# Interface mutations in a minibinder against an Acinetobacter SH3b domain-containing protein

The target is an SH3b domain-containing protein from Acinetobacter.

Target sequence: MTKPLLLTAFCLFSSSLYASPNCDRLAKIADDNGAIYGTKYSYTVKGPQGYRSYFHTAPSEQCKIKNVFIIPKDSVIAYQEFKNENELWLYVMYIGKNGVDTEGWVKAKDFKVSGRISPD

Starting binder sequence: QLFWSLFRRRVFSDDDPDPEAQAEELYRLMLERRRNGGVSAEDDAILRRLFLPYYERHFGPIAPSVDYEQQYRYFLAFAEFLLRKALRRLARQQ

The two are predicted to dock like this:
């Protein structure tokens, strides 16, 4: 699933901006080794008006997805965490009002916990 | 090889009725949903039946102020995440 979609996205996006092949490898490492949260936490983007929390294809600064971000007061469910580049990264799902999902890695520091979800 | 083991561990507790069977049912419904781009009204009702005990175990009874549909969408997103992870793990074993 994610491998073909990520490769397709990389190929289309790479034609414009050339993504590092390390992002696909890192995404696999993080998916395999990251701690799964379940639906333990709900998170909300913090920061001033105009701040953007970008989605990444893998938990690295070099894997940022151009123009794919959420803004303060947007809420997500975090499913997984992975530490890399001296930062904590979260794999999250954002569900827009029309049911369109956006998922990917974000920096945990951009978020505050907005609710308790799971005792686990 | 139990394709639904992540569902069993992450969605159901030992206190749920027949939690292994419910995990298999959730796996089957989520797989069909993914393949077909949706589910029938009957299958949607089953998914909601599986969702409610999960929600209540984690958050208590649904309060009137809770947006039930939004919480149900979060549950489906989490179940889809678990499905994709299970499928990736199985593909790597092959």
């Amino acid at each position: 699933m994610t491998k073909p979609l990520l490769l397709t996205a990389f190929c289309l996006f790479s034609s414009s901006l050339y993504a590092s092949p390390n992002c696909d490898r890192l995404a696999k490492i993080a998916d395999d080794n990251g701690a799964i949260y379940g639906t333990k936490y709900s998170y909300t983007v913090k920061g001033p008006q105009g701040y953007r929390s970008y989605f990444h294809t893998a938990p690295s600064e070099q894997c940022k997805i151009k123009n794919v971000f959420i803004i303060p007061k947007d809420s997500v469910i975090a499913y997984q965490e992975f530490k890399n580049e001296n930062e904590l990264w979260l794999y999250v799902m954002y569900i827009g009002k029309n049911g369109v999902d956006t998922e990917g890695w974000v920096k945990a520091k951009d978020f505050k916990v907005s609710g308790r979800i799971s005792p686990d | 090889q139990l394709f639904w083991s992540l569902f069993r561990r992450r969605v159901f507790s030992d206190d749920d009725p027949d939690p292994e069977a419910q995990a298999e049912e959730l796996y089957r419904l989520m797989l069909e949903r993914r393949r077909n781009g949706g589910v029938s009204a009957e299958d949607d009702a089953i998914l909601r039946r599986l969702f409610l005990p999960y929600y209540e175990r984690h958050f208590g009874p649904i309060a009137p102020s809770v947006d039930y549909e939004q919480q149900y969408r979060y549950f489906l997103a989490f179940a889809e995440f678990l499905l994709r992870k299970a499928l990736r793990r199985l593909a790597r074993q092959q």

All structures and binding effects described here, however plausible, are computed predictions rather than measurements.

## 1. A77I and R92M

The first variant combines A77I and R92M, both in binder helix 4, and is predicted to be deleterious. In the starting design, Ala77 rests against Met93 on a target strand, and Arg92 forms a salt bridge with the target's Asp32. The variant cannot be placed reliably on the target. Crowding by isoleucine and loss of the charge are both possible causes, and the starting design remains the incumbent.

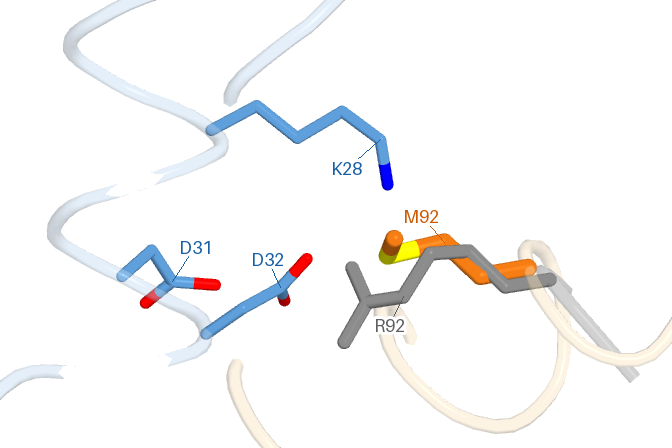
R92M near target Lys28, Asp31 and Asp32, with the variant laid onto the earlier pose (old side chain gray, new one orange, target residues blue). Throughout, dashed lines are the polar contacts of just the one model drawn; the description keeps to bonds found in a majority of the models.

## 2. R34Y

R34Y, in helix 2, is predicted to be neutral and is not retained. Neither side chain makes lasting contact with the target, although the pose shifts. Binder Gln71 and Tyr74 gain contact with target Ile117 as binder Phe59 loses it, binder Arg89 pairs with target Asp32, and binder Arg73 and Tyr74 leave target Ile95. These exchanges may roughly cancel.

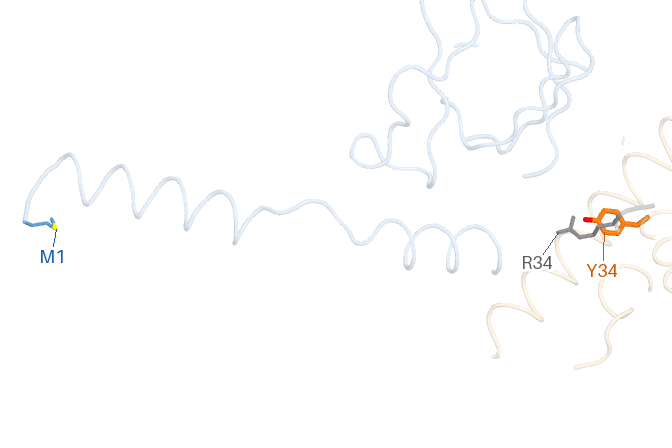
R34Y, shown with target Met1.

## 3. R92N

With R92N alone, the modelled interface is about as good as before, and the incumbent stands. The short, uncharged asparagine gives up the salt bridge to target Asp32 and finds no steady partner in its place. This ion pair near the binder's C-terminus therefore appears dispensable here, as solvent-exposed salt bridges often are.

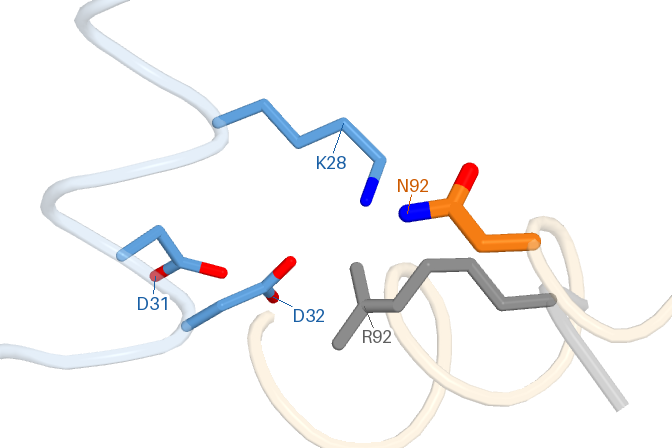
R92N beside target Lys28, Asp31 and Asp32.

## 4. F81A

The modelled interface deteriorates with F81A in helix 4, and the mutation is discarded. The Phe81 ring lies against the target's Tyr79, Gln80 and Tyr91, whereas the alanine variant has no well-defined binding pose. A methyl group is probably too small to cover this patch of strand residues.

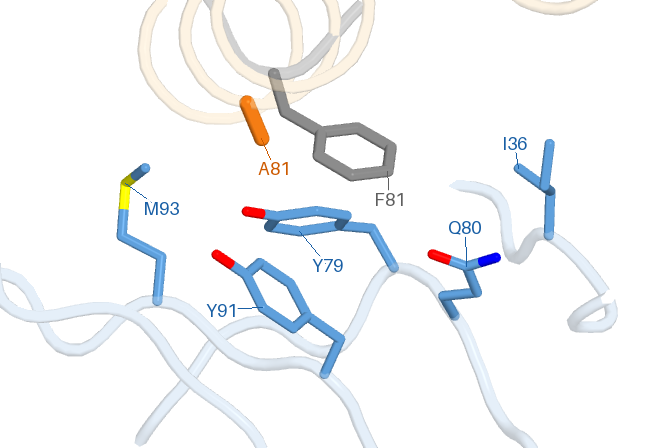
F81A among target Ile36, Tyr79, Gln80, Tyr91 and Met93.

## 5. A77V and F78R

The adjacent helix 4 mutations A77V and F78R are together predicted to be deleterious. In the incumbent, Ala77 meets target Met93, and Phe78 covers target Gly38, Thr39 and Tyr79. No dependable pose emerges for the variant. Valine adds a branched side chain of modest helix propensity, while arginine puts a charge where an aromatic ring sat. Either could be responsible, and neither is kept.

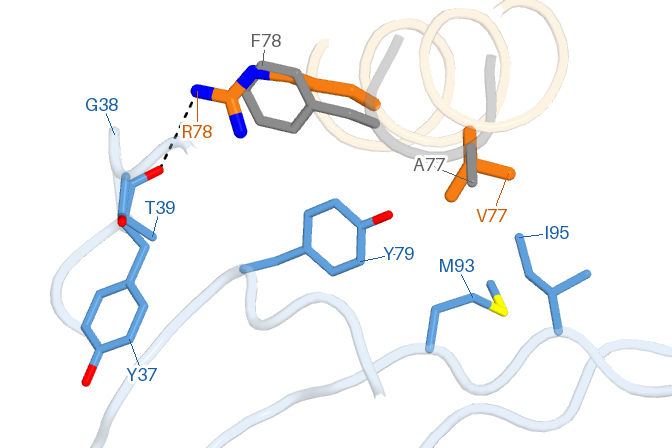
F78R and A77V with target Tyr37, Gly38, Thr39, Tyr79, Met93 and Ile95.

## 6. F81Y and R88P

When F81Y is paired with R88P, the modelled interface deteriorates, leaving the incumbent in place. The variant's position on the target is uncertain, so its contacts cannot be read. Tyrosine adds a hydroxyl to the ring that faced target Tyr79, Gln80 and Tyr91. Proline removes the arginine that paired with target Asp31 and may distort helix 4, so the result says little about tyrosine alone.

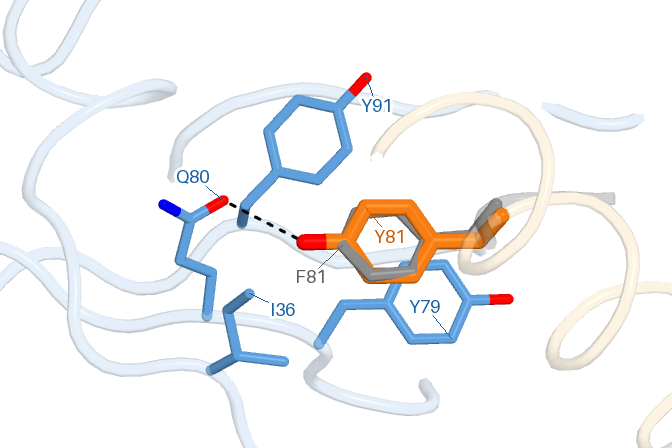
F81Y with target Ile36, Tyr79, Gln80 and Tyr91.

## 7. F59W and R84M

F59W in helix 3 and R84M in helix 4 have a neutral predicted effect and are not carried forward. Phe59 touched target Ile117; in a shifted pose, tryptophan instead lies against target Ser118 and hydrogen-bonds to it. Met84 loses the arginine's salt bridge to target Glu103. Binder Val66 also reaches target Pro119, and binder Gln71 and Tyr74 reach target Ile117, but these additions along the target loop bring no net advantage.

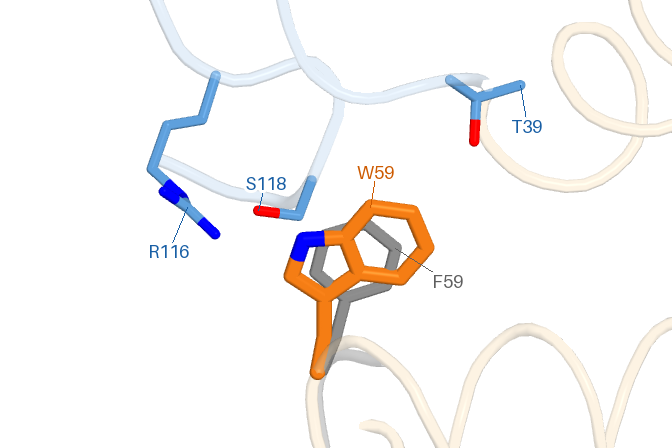
F59W near target Thr39, Arg116 and Ser118, with the old binder laid onto the new pose.

## 8. R84L

R84L is predicted to be neutral, so the starting design continues as incumbent. Leucine cannot form the salt bridge to target Glu103 and makes no persistent contact. As the pose adjusts, binder Phe59 meets target Lys40 and binder Gln71 engages target Ile117, while binder Arg73 parts from target Ile95. The Glu103 pairing seems either to contribute little or to be readily compensated.

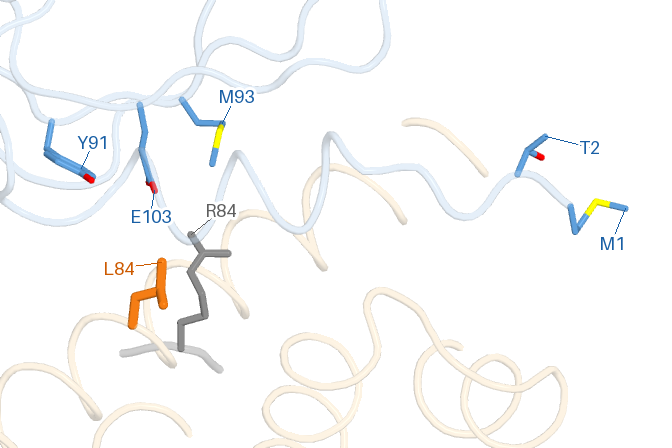
R84L with target Tyr91, Met93 and Glu103.

## 9. F81M

With F81M, the modelled interface improves greatly, and this variant becomes the incumbent. Methionine keeps the ring's contacts with target Tyr79 and Gln80 but exchanges target Tyr91 for Ile36. Elsewhere, binder Tyr54 gains a hydrogen bond to the backbone of target Thr39, and binder Phe59 and Ala77 reach target Lys40 and Tyr79, respectively. The salt bridges from binder Arg84 and Lys85 to target Glu103 and Asp31 are lost.

Taken with F81A, this suggests that position 81 needs hydrophobic bulk, and that a flexible chain lets the surrounding surfaces settle together better than a rigid ring does.

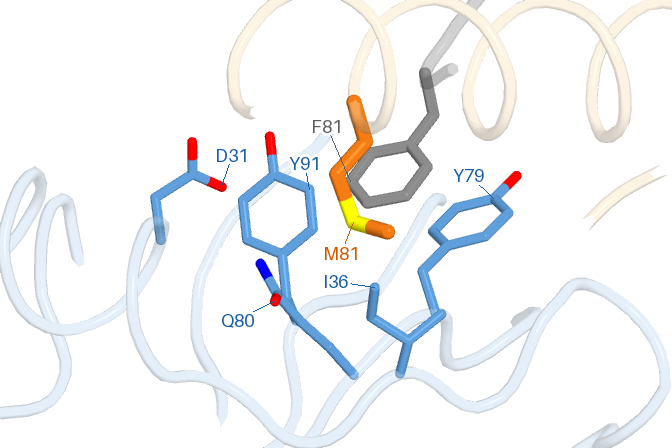
F81M among target Asp31, Ile36, Tyr79, Gln80 and Tyr91.

## 10. Y74L and A77M

Adding Y74L and A77M to helix 4 is predicted to be strongly deleterious, and both are dropped. The incumbent's Tyr74 spans the target's hydrophobic Ile77, Met93 and Ile95, with its backbone hydrogen-bonded to target Tyr79. Binder Ala77 fits against target Tyr79 and Met93. The variant yields no trustworthy pose. Leucine may cover the strands less well than the ring, methionine may overfill the alanine's space, or both.

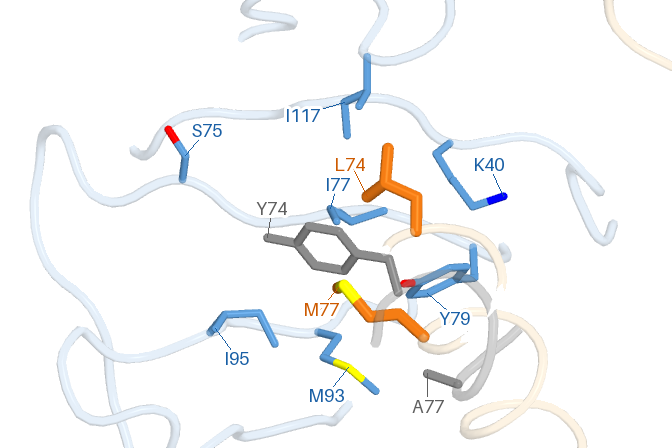
Y74L and A77M facing target Ile77, Tyr79, Met93 and Ile95.

## 11. R10Y and Q70R

R10Y in helix 1 and Q70R in helix 4 are jointly predicted to be beneficial, and both join Met81 in the incumbent. Tyr10 leans on target Ile36, as the arginine did. Arg70 preserves the glutamine's contact with target Ile95 and adds a hydrogen bond to that residue's backbone, while binder Lys85 settles against target Asp31. An aromatic partner for isoleucine and a longer hydrogen-bond donor are both plausible gains, but their contributions cannot be separated.

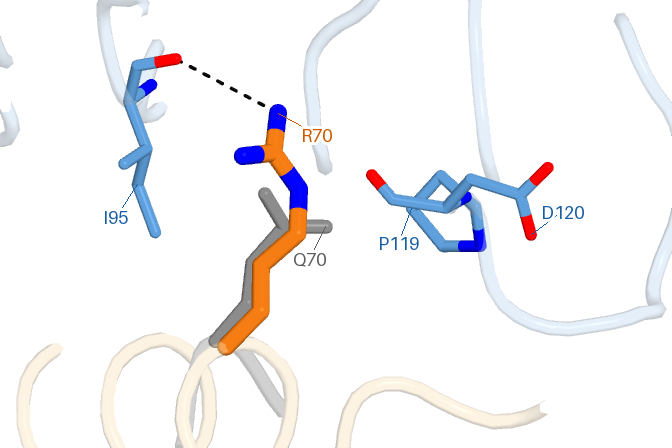
Q70R beside target Ile95, Pro119 and Asp120.

## 12. Y74F and R84V

Under Y74F and R84V, the modelled interface deteriorates sharply, and the incumbent is unchanged. Phe74 retains contact with target Ile77 and Ile95, and its backbone still bonds to target Tyr79, but it no longer reaches target Met93 or Pro119. Arg84, which now pairs with target Asp31, gives way to a valine with no stable contact. Binder Arg88 also loses target Lys28 and Asp32.

The earlier tolerance of R84L casts suspicion on the missing hydroxyl. However, Arg84 has since changed partners, and valine suits a helix less well than leucine, so the cause remains open.

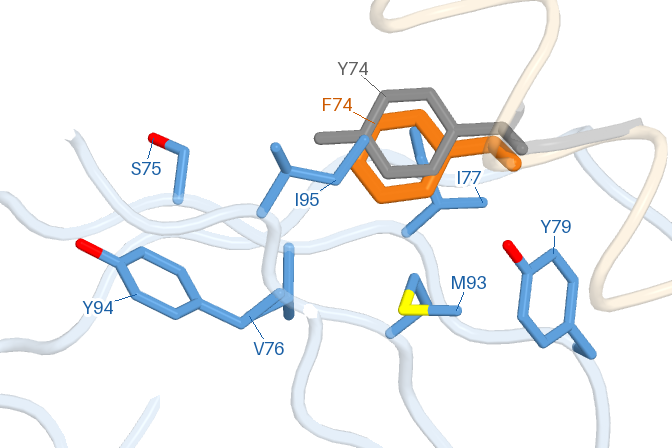
Y74F against target Ile77, Tyr79, Met93 and Ile95.

## 13. F75V and R92M

The helix 4 pair F75V and R92M is predicted to be highly deleterious and is set aside. Position 75 only grazes target Thr39 with either side chain. Met92 merely brushes target Asp32, where arginine made a salt bridge, and binder Phe59 loses target Lys40. These small changes do not readily explain so large an effect, particularly as R92N was neutral in the starting design.

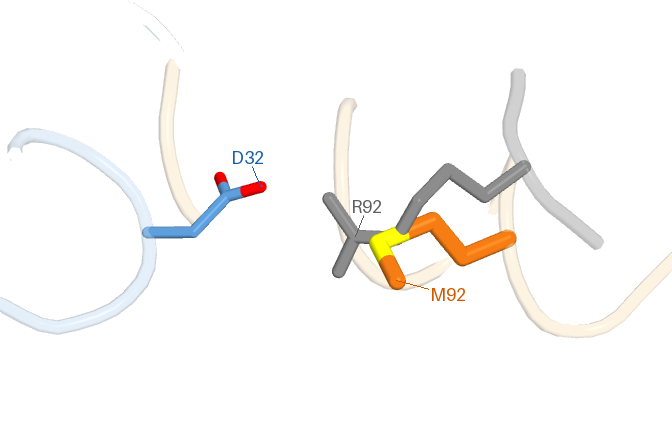
R92M next to target Asp32.

## 14. Y54A and R84K

Y54A in helix 3 is combined with R84K in helix 4, and the modelled interface deteriorates severely. Tyr54 lies against target Thr39 and hydrogen-bonds to both its side chain and its backbone; alanine does none of this. Lys84 keeps the positive charge yet fails to hold target Asp31, and binder Arg88 loses target Lys28. Release of the Thr39 loop is a plausible cause, though it is not isolated here. Neither mutation is retained.

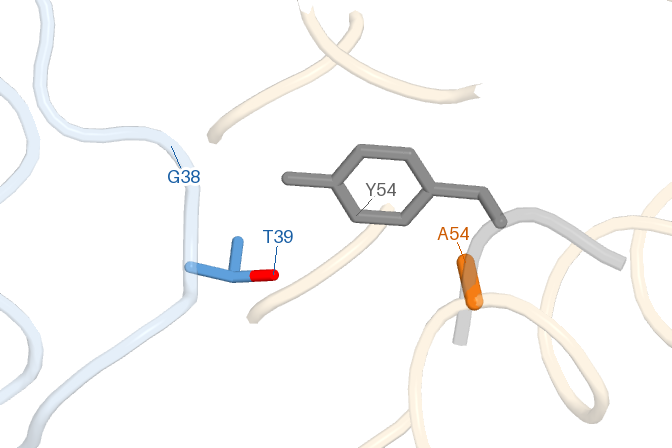
Y54A beside target Gly38 and Thr39.

## 15. A77G and R92Q

A77G with R92Q is predicted to be beneficial, and both mutations pass into the incumbent. Where alanine pressed against target Tyr79 and Met93, Gly77 only skims these residues and Glu103. The backbone of neighbouring binder Phe78 gains a hydrogen bond to target Tyr79, and Gln92 replaces the salt bridge to target Asp32 with a hydrogen bond. Glycine usually destabilizes a helix, but here it may let helix 4 approach the strands more closely. The glutamine could also contribute.

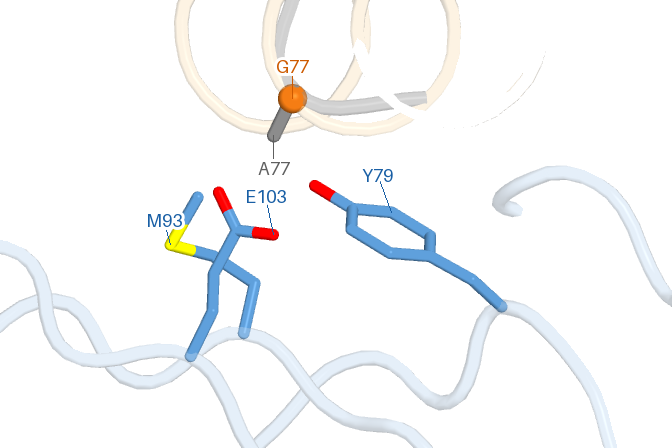
A77G facing target Tyr79, Met93 and Glu103.

## 16. R70K

R70K is predicted to be neutral, and the incumbent keeps its arginine. Arg70 contacts target Ile95 and Asp120 and hydrogen-bonds to the backbone of each. Lysine retains only the packing against Ile95, and binder Arg73 ceases to lie against target Gly99. The arginine's hydrogen bonds thus appear to add little over what lysine provides.

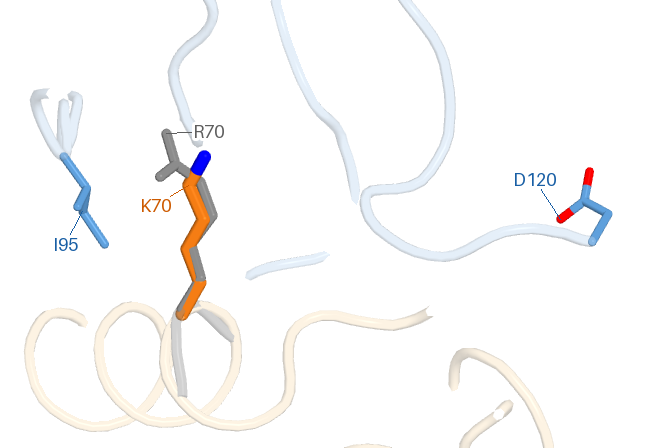
R70K with target Ile95 and Asp120.

## The best design and the target's preferences

The best design is variant 15, which carries R10Y, Q70R, A77G, F81M and R92Q. Its interface is modelled with confidence and is predicted to be far better than that of the starting design.

Final binder sequence: QLFWSLFRRYVFSDDDPDPEAQAEELYRLMLERRRNGGVSAEDDAILRRLFLPYYERHFGPIAPSVDYERQYRYFLGFAEMLLRKALRRLAQQQ

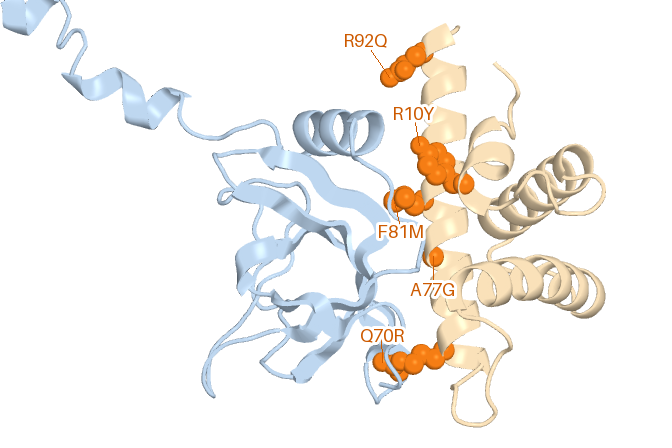
The whole final complex, with the target pale blue, the binder pale orange and side chains that differ from the start as orange spheres.

The predictions favor a hydrophobic face on binder helix 4, with tyrosine at 74 over target Ile77, Met93 and Ile95, phenylalanine at 78 against the target's Thr39 loop and Tyr79, and methionine at 81 against target Ile36, Tyr79, Gln80 and Tyr91. Position 77 seems best kept very small. Outside this helix, binder Tyr54 hydrogen-bonds to target Thr39, binder Phe59 meets target Lys40 and Ile117, and binder Tyr10 covers target Ile36. Of these preferences, only methionine at 81 rests on a single mutation.

Around this core, the favored design offers basic or polar side chains to acidic parts of the target: binder positions 84, 85, 88 and 92 face Asp31 and Asp32, position 73 faces Asp101, and position 70, near Ile95 and Asp120, accepts arginine or lysine. Individual salt bridges can be expendable. The predictions argue against alanine at 81 and, less certainly because the mutations came in pairs, against enlarging 77, replacing Tyr54 or Tyr74, shrinking Phe75, charging 78 or placing proline at 88.